# Mutating a nanobody against an MGMT family protein

The target was an MGMT family protein from Candidatus Saccharibacteria.

Target sequence: MVNNGNLQQAVYKLMSILPAEKVTTYGDLAVMAGSPGAARIVGGIAHSGPEELPWHRLVNVQGGLAIGYPGGQDAQRQLLAHDGIDCDNQYRVCDFATRRWRPKL

Starting nanobody, numbered sequentially rather than by an antibody scheme: QVQLAESGGGLVQPGGSLRLSCSASGGSLAFSILGWYRQAPGKQRELVASIAGTINGRTNYADSVKGRFTISRDNVEKRVYLEMNNLKPEDTAVYYCNALRYRGNYWGQGTQVTVSS

Structure prediction before any mutation:
């Protein structure tokens, strides 16, 4: 069982090891952090999370970019493109199934 | 919180060169988009150049400055530069340093560049 403090630490750890060419989702982080179904809480953790973690690689379950991303979805897309991760003109990650990080836990 | 400070503006003749510098303090610039914007009197602020906040950051330039301006960054010193060559009167503006971070959009106070004979 993971309380909010342990969930936050687990999410920060997972983001710190997220490979540069991969993305992850709010739900995937929740599952990997031991709290399946806590995707909304993970969203809150990301919102107030450390700025040196790669939050631009956090997307929704369809590979969609965050509507509320600072600077807009174009800013998020630009950062993803710099990581070699292309997005389409509907702000979804191209080849999302391949880009979606699925580490063994 | 990130604080930005510009320097290097001034008065220069057409065809001349200037180098703008921006220093950043108070936080990490990881995963930021760093940039230079400018605003001429009566006009809206426009992007001049940007560079992604990673070591191998891609650059982007306004069409009006391509080939004449070069943005670069120094990750160790947390500085961003704008080399401006072959300056034209239409480049006259206040130039602003910008850092777009995950939780913040930070601006410097601006430095005046005036291109006049």
């Amino acid at each position: 069982m993971v309380n909010n403090g342990n969930l936050q630490q687990a999410v920060y750890k997972l983001m710190s090891i997220l490979p540069a060419e991969k993305v992850t989702t709010y739900g995937d982080l929740a599952v990997m952090a031991g709290s399946p179904g806590a995707a909304r809480i993970v969203g809150g953790i990301a919102h107030s999370g450390p700025e040196e973690l790669p939050w631009h690689r956090l997307v929704n379950v369809q590979g969609g970019l965050a509507i509320g991303y600072p600077g807009g979805q174009d800013a998020q897309r630009q950062l993803l493109a710099h990581d070699g991760i292309d997005c389409d003109n509907q702000y979804r990650v191209c080849d999302f199934a391949t880009r979606r990080w699925r580490p063994k836990l | 919180q990130v604080q930005l400070a510009e320097s290097g503006g001034g008065l220069v003749q057409p065809g001349g060169s200037l180098r703008l510098s921006c220093s950043a303090s108070g936080g990490s610039l990881a995963f930021s988009i760093l940039g230079w914007y400018r605003q001429a009197p009566g006009k809206q602020r426009e992007l001049v150049a940007s560079i992604a906040g990673t070591i191998n950051g891609r650059t982007n330039y306004a069409d009006s400055v391509k080939g004449r301006f070069t943005i670069s960054r120094d990750n160790v010193e947390k500085r961003v530069y704008l080399e401006m060559n072959n300056l034209k009167p239409e480049d006259t503006a206040v130039y602003y340093c910008n850092a777009l971070r995950y939780r913040g959009n930070y601006w410097g106070q601006g430095t005046q560049v005036t291109v006049s004979s």

All structures and changes in binding described here were predicted by computer, not measured in the lab.

## Round 1

Aspartate in place of Ala52, in the nanobody's CDR2, was predicted to destabilize the complex. Neither version had a reliable pose, so no contact could explain the cost of the added charge. The starting design remained the parent, the best design so far and the basis for the next mutation.

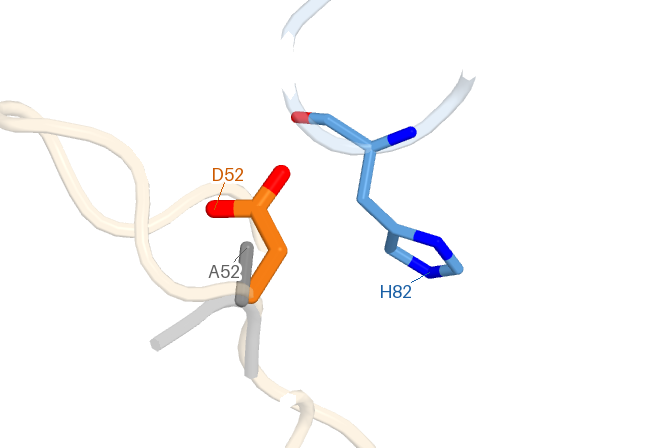
Aspartate in place of Ala52 near the target's His82, with the old side chain gray, the new one orange and target residues blue. Each close-up shows one of several predicted models, with close polar atoms joined by dashes; the text counts only contacts that most of the models share.

## Round 2

Arginine in place of Ile33 in CDR1, together with glutamine in place of Gly57 in CDR2, lowered predicted affinity. Both side chains were larger and more polar, but the placement remained uncertain and neither could be singled out. Both were dropped.

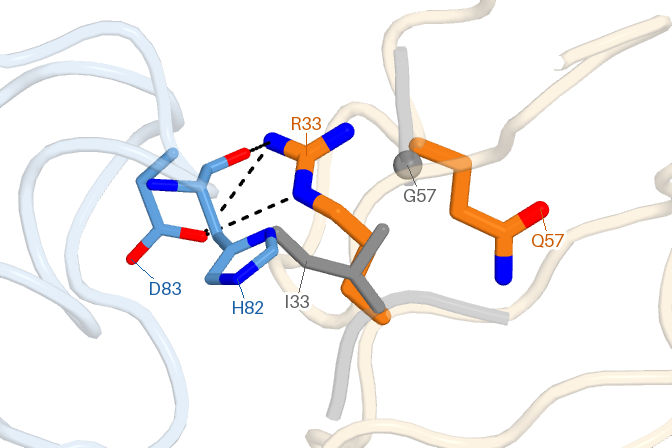
Arginine in place of Ile33 and glutamine in place of Gly57, with the target's His82 and Asp83.

## Round 3

With serine in place of Thr54 in CDR2, predicted affinity decreased. The mutation kept a hydroxyl and removed a methyl group, but no trustworthy pose showed why that mattered. Threonine stayed.

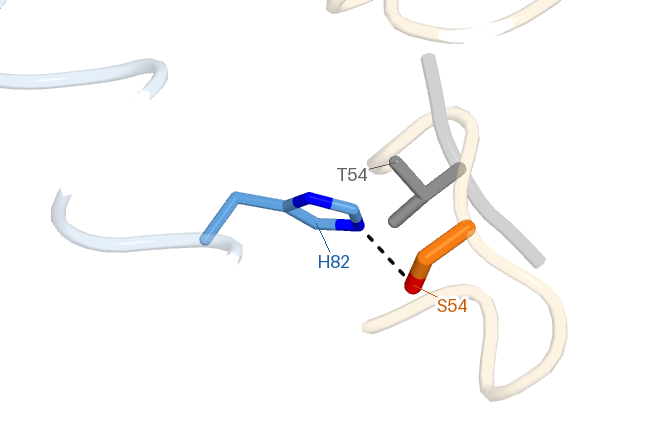
Serine in place of Thr54, with the target's His82.

## Round 4

Glutamate in place of Leu100 and glutamine in place of Tyr102 were together predicted to destabilize the complex. They stripped hydrophobic surface from CDR3, a possible cause that the unresolved poses could not confirm. The parent was unchanged.

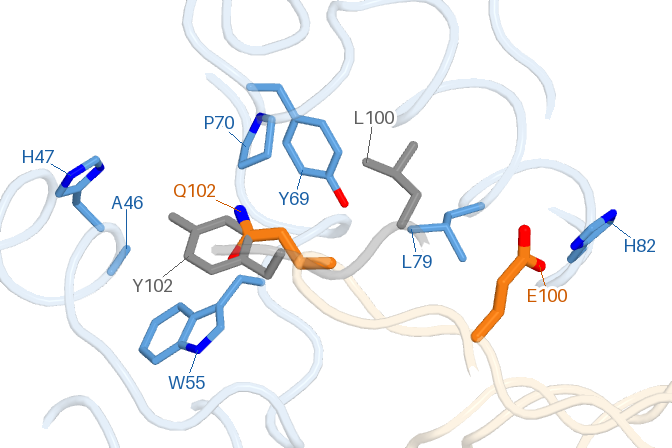
Glutamate in place of Leu100 and glutamine in place of Tyr102, with target residues including Trp55, Tyr69 and Leu79.

## Round 5

Tyrosine in place of Phe31 in CDR1, with methionine in place of Arg101 in CDR3, increased predicted affinity. A credible pose appeared for the first time. Tyr31 lay against the target's Glu52, Leu53, Pro54 and His56, a partly polar loop plausibly suited to an aromatic ring with a hydroxyl. Met101 only grazed the target's Glu51 and Pro70.

Although tyrosine made more contact, the mutations came together, so neither could take the credit alone. Both entered the new parent.

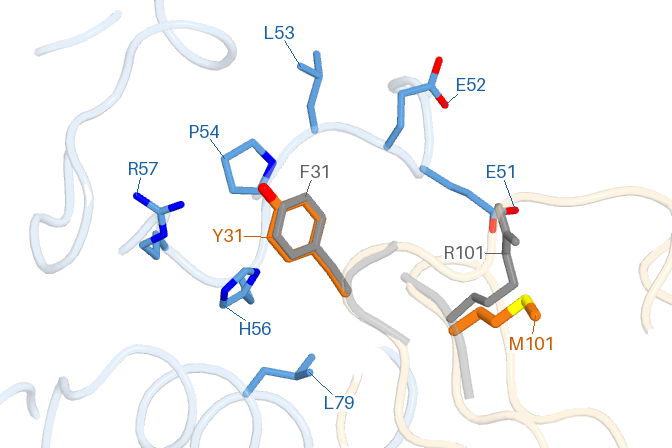
Tyrosine in place of Phe31 and methionine in place of Arg101, with the target's Glu51 to Pro54 and His56.

## Round 6

Phenylalanine in place of Leu100 was predicted to destabilize the complex severely. Leucine had rested against the target's Ala75, whereas the mutant had no dependable pose. Both residues are hydrophobic, which suggested that the ring's size or shape was the problem. Leucine was retained.

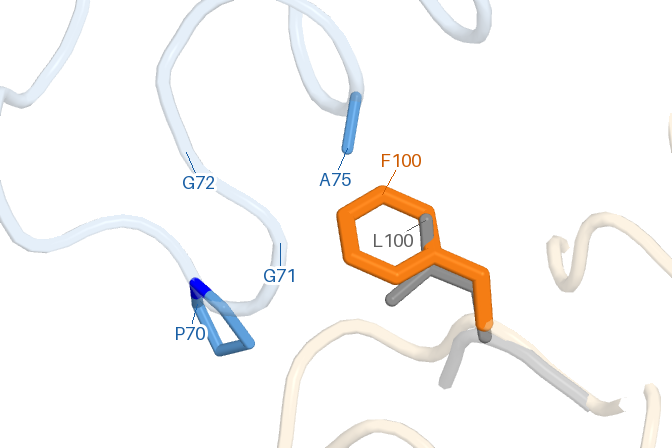
Phenylalanine in place of Leu100, overlaid on the parent's pose, with the target's Pro70, Gly71, Gly72 and Ala75.

## Round 7

Glycine in place of Ser28 in CDR1 reduced predicted affinity. Serine had only brushed the target's Glu51 and Glu52, yet without it the pose became uncertain. Such faint contacts hardly explained the result, though added loop flexibility may have contributed. The parent kept serine.

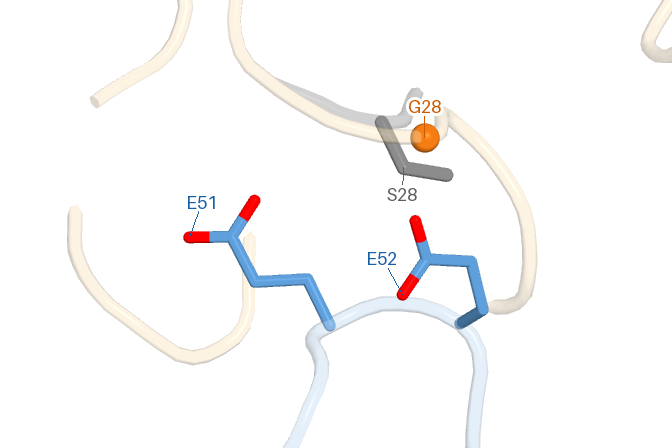
Glycine in place of Ser28, with the target's Glu51 and Glu52.

## Round 8

With tyrosine in place of Leu100 and arginine in place of Tyr102, predicted affinity fell sharply. The parent's Tyr102 had hydrogen-bonded to the backbone of the target's Ala46 and packed against Ala46, Trp55, Tyr69 and Pro70, a largely nonpolar patch suited to a ring.

The mutant could not be placed reliably and was discarded. Losing Tyr102 probably hurt, but a ring at position 100 had already been costly alone, so the blame could not be divided.

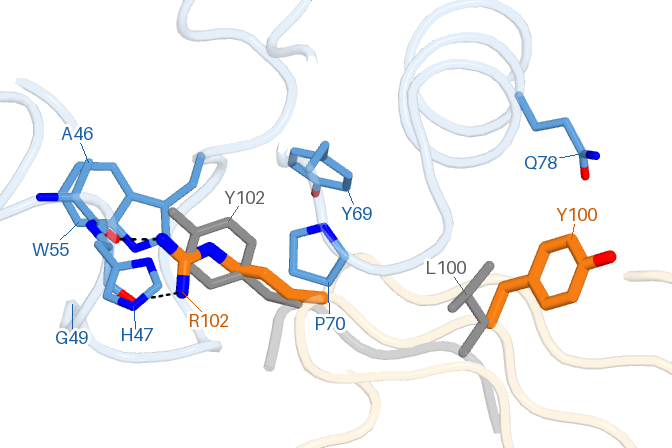
Tyrosine in place of Leu100 and arginine in place of Tyr102, with target residues including Ala46, Trp55, Tyr69 and Pro70.

## Round 9

Proline in place of Gly104 was predicted to destabilize the complex. Glycine had made glancing contact with the target's Pro70, and the mutant lacked a clear pose. Proline restricts the backbone and may have prevented a conformation that CDR3 needed. Glycine stayed.

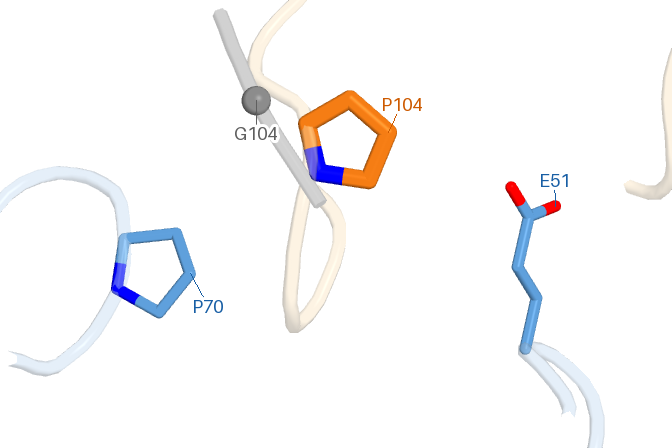
Proline in place of Gly104, with the target's Glu51 and Pro70.

## Round 10

Tryptophan in place of Ser28, combined with arginine in place of Tyr31, caused a large drop in predicted affinity. No convincing pose remained, despite arginine's charge complementing the target's nearby Glu51 and Glu52. Extra bulk at position 28, loss of the Tyr31 packing, or both could have been responsible. Neither mutation was kept.

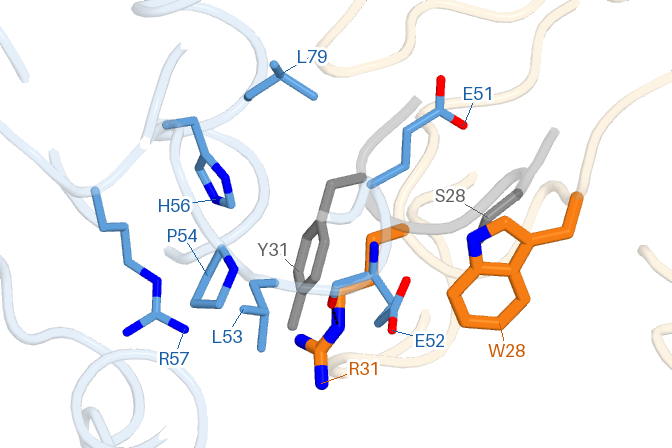
Tryptophan in place of Ser28 and arginine in place of Tyr31, with the target's Glu51 to Pro54 and His56.

## Round 11

Predicted affinity decreased with histidine in place of Tyr31. Tyrosine's packing against the target's Glu52, Leu53, Pro54 and His56 gave way to an uncertain pose. The smaller, more polar ring probably covered this loop less well, and tyrosine was retained.

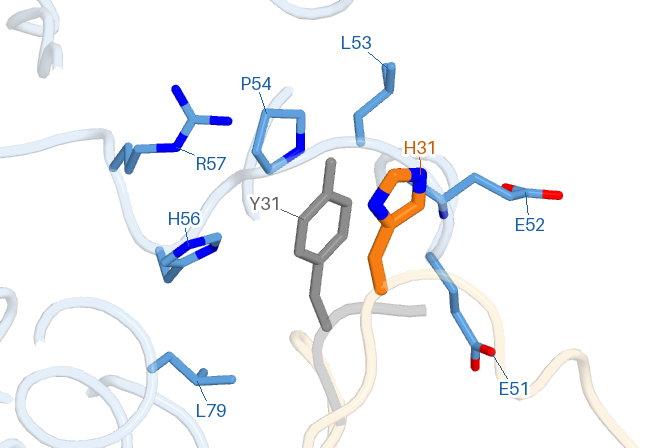
Histidine in place of Tyr31, with the target's Glu52, Leu53, Pro54 and His56.

## Round 12

Alanine in place of Ile33 was predicted to stabilize the complex. Isoleucine had packed against the target's helical Gln78 and Leu79. Alanine instead met His82 on that helix, while the nanobody's Leu100 gained contact with Leu79. The smaller side chain seemingly let the nanobody settle differently against the helix.

This came despite Tyr31 losing contact with the target's His56 and Arg103 losing a salt bridge to the target's Glu51. Ala33 joined the parent.

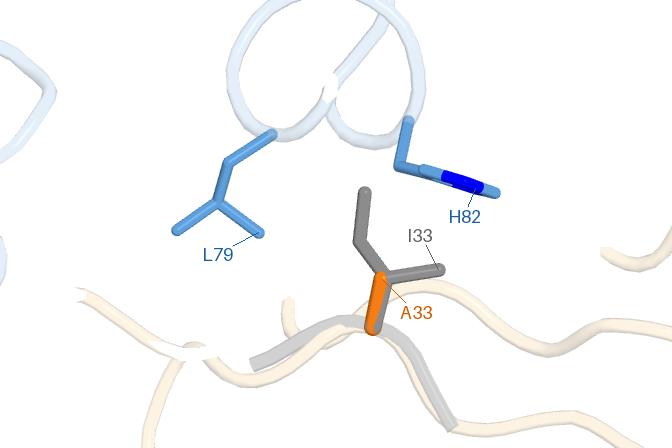
Alanine in place of Ile33, with the old nanobody overlaid on the new pose beside the target's Leu79 and His82.

## Round 13

Glycine in place of Ser28, now on the Ala33 parent, raised predicted affinity. Serine had packed against the target's Glu52, whereas glycine hydrogen-bonded to it through its own backbone.

The same mutation had been unfavorable in round 7, so its value depended on context. Glycine's freedom perhaps helped only once Ala33 had altered the fit. Gly28 was carried forward.

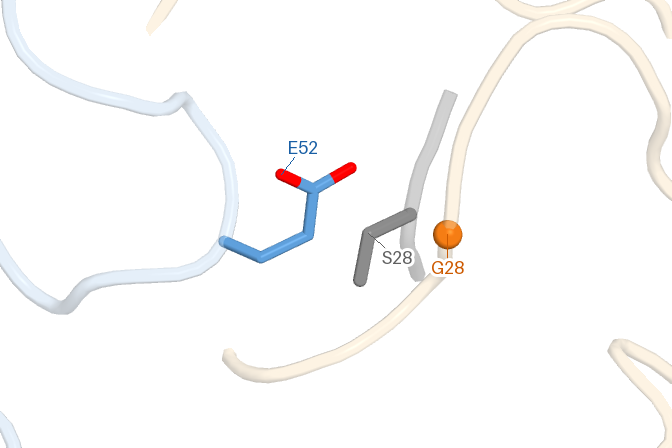
Glycine in place of Ser28, with the target's Glu52.

## Round 14

Phenylalanine in place of Leu100, tried on this newer parent, was predicted to destabilize the complex greatly. The ring kept leucine's contacts with the target's Gln78 and Leu79 and added His82. Elsewhere, Tyr31 gained packing and a hydrogen bond to the backbone at the target's Ser16, and Thr54 reached the target's Ala20.

These gains did not explain the outcome. As in round 6, the ring may have fitted poorly and shifted the nanobody. Leucine stayed.

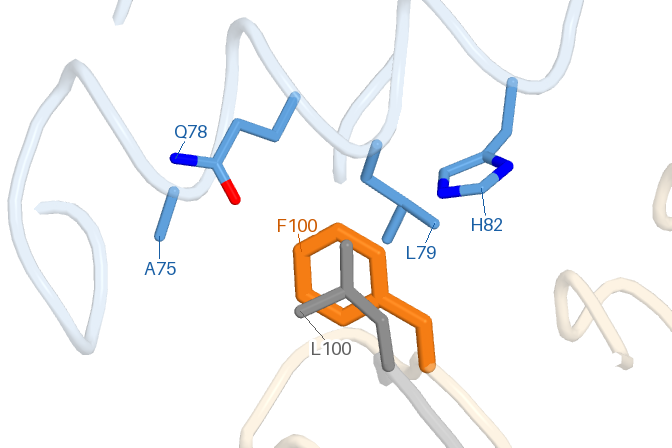
Phenylalanine in place of Leu100, with the target's Ala75, Gln78, Leu79 and His82.

## Round 15

Valine in place of Tyr31 decreased predicted affinity. It still touched the target's Glu52 and Leu53 but no longer Pro54, probably because it was too short. The nanobody's Met101 lost its packing on the target's Glu51, and Arg103 traded a backbone hydrogen bond to that glutamate for a salt bridge.

New contacts from Ser50 to the target's His82 and from Arg58 to its Gly84 evidently did not compensate. The parent kept tyrosine.

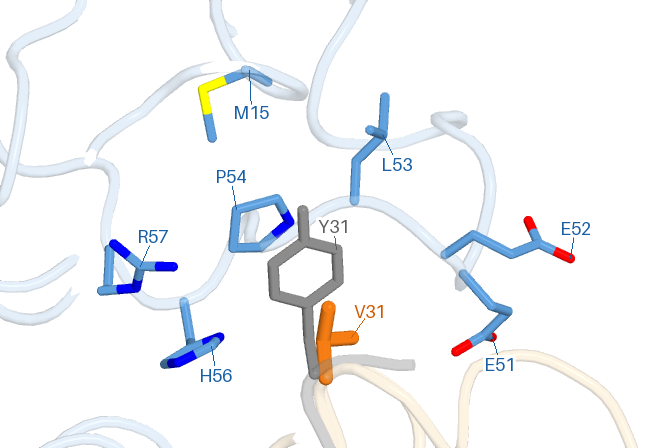
Valine in place of Tyr31, with target residues including Glu52, Leu53 and Pro54.

## Round 16

Phenylalanine in place of Tyr31 and serine in place of Thr54 together cut predicted affinity steeply. Tyr31 had covered the target's Glu52 to Pro54, and Thr54 had leaned on its Asp83. Removing just a hydroxyl and a methyl left no reliable pose. Ser54 had also been unfavorable in round 3, so this did not prove that the tyrosine hydroxyl was essential. Both mutations were rejected.

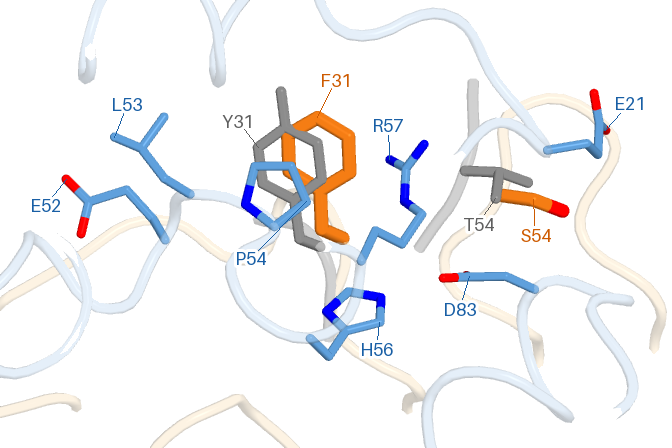
Phenylalanine in place of Tyr31 and serine in place of Thr54, with the target's Glu52 to Pro54 and Asp83.

## Round 17

Glycine in place of Ala52 was predicted to stabilize the complex substantially. Position 52 only skimmed the target's His82 before and after, but the rest of CDR2 gained contacts. Thr54 packed against the target's Ala20, while Arg58 formed a backbone-to-backbone hydrogen bond with His82 and packed against Gly84.

Removing the methyl probably gave the loop room or freedom to settle, consistent with the larger aspartate's result in round 1. This design became the parent.

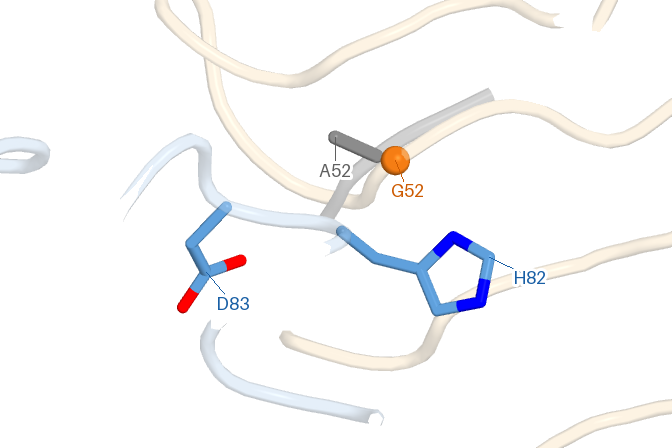
Glycine in place of Ala52, with the target's His82 and Asp83.

## Round 18

With phenylalanine in place of Arg58 in CDR2, predicted affinity declined. The backbone hydrogen bond with the target's His82 and the packing on Gly84 survived. However, the ring could reproduce neither arginine's salt bridge with the target's Asp86 nor its hydrogen bond to the Ala81 backbone. Those losses likely explained the decline, and arginine stayed.

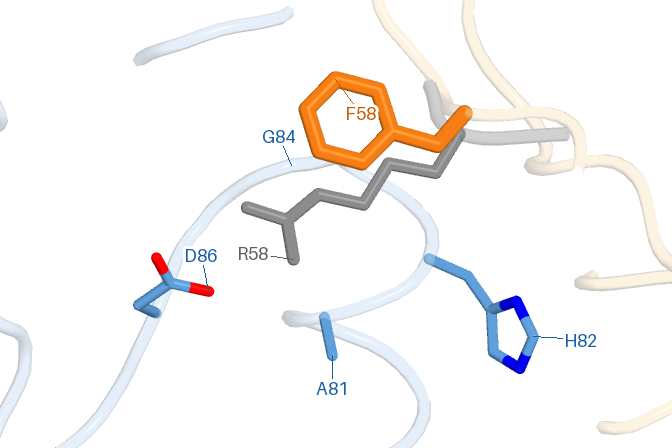
Phenylalanine in place of Arg58, with the target's Ala81, His82, Gly84 and Asp86.

## Round 19

Serine in place of Gly57 was predicted to destabilize the complex. Glycine had lightly touched the target's His82, Asp83 and Gly84, and serine kept only the first two. Over in CDR3, Tyr106 lost its packing on the target's Glu51. A side chain here may have disturbed CDR2 and shifted the pose, so glycine was retained.

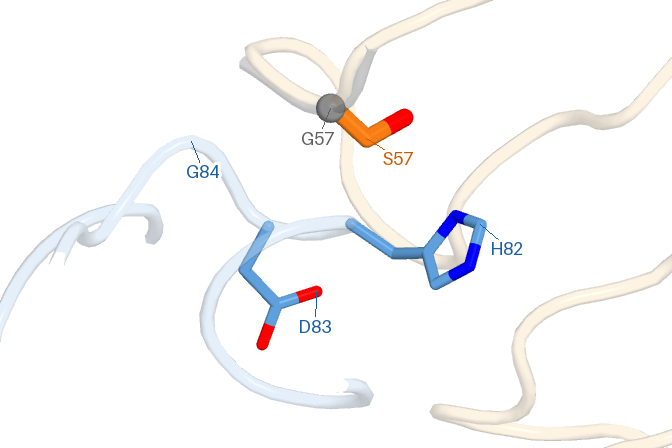
Serine in place of Gly57, with the target's His82, Asp83 and Gly84.

## What this target wants from a binder

The best design came from round 17 and carried Gly28, Tyr31, Ala33, Gly52 and Met101. Its predicted affinity was far above that of the starting nanobody, and its interface was modelled with confidence.

Final sequence: QVQLAESGGGLVQPGGSLRLSCSASGGGLAYSALGWYRQAPGKQRELVASIGGTINGRTNYADSVKGRFTISRDNVEKRVYLEMNNLKPEDTAVYYCNALMYRGNYWGQGTQVTVSS

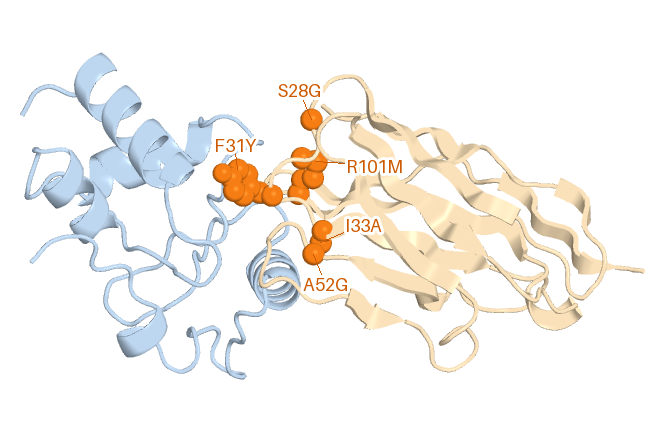
The final complex, with the target pale blue, the nanobody pale orange and side chains that differ from the start as orange spheres.

Along the target's Glu51 to Pro54 loop, the predictions favored tyrosine at nanobody position 31 and, once Ala33 was present, glycine at 28. The target's Glu51 also contacted the nanobody's Met101, Arg103 and Tyr106, while Tyr102 supplied a ring for the target's Trp55, Tyr69 and Pro70. Arg103 hydrogen-bonded to the target's backbone at His47 and Gly49, and Asn56 to its Glu21. None of these five nanobody residues was tested alone.

Around the target's Gln78 to His82 helix, the predictions favored compact residues: leucine at nanobody position 100, alanine at 33, and glycine at 52 and 57. They also preferred threonine at 54, beside the target's Ala20, and arginine at 58, paired with its Asp86.

The changes to avoid were rings at position 100, proline at 104, smaller residues at 31 and loss of the charge at 58. Overall, the predictions favored giving the nanobody's loops room to settle over simply adding bulk or contacts.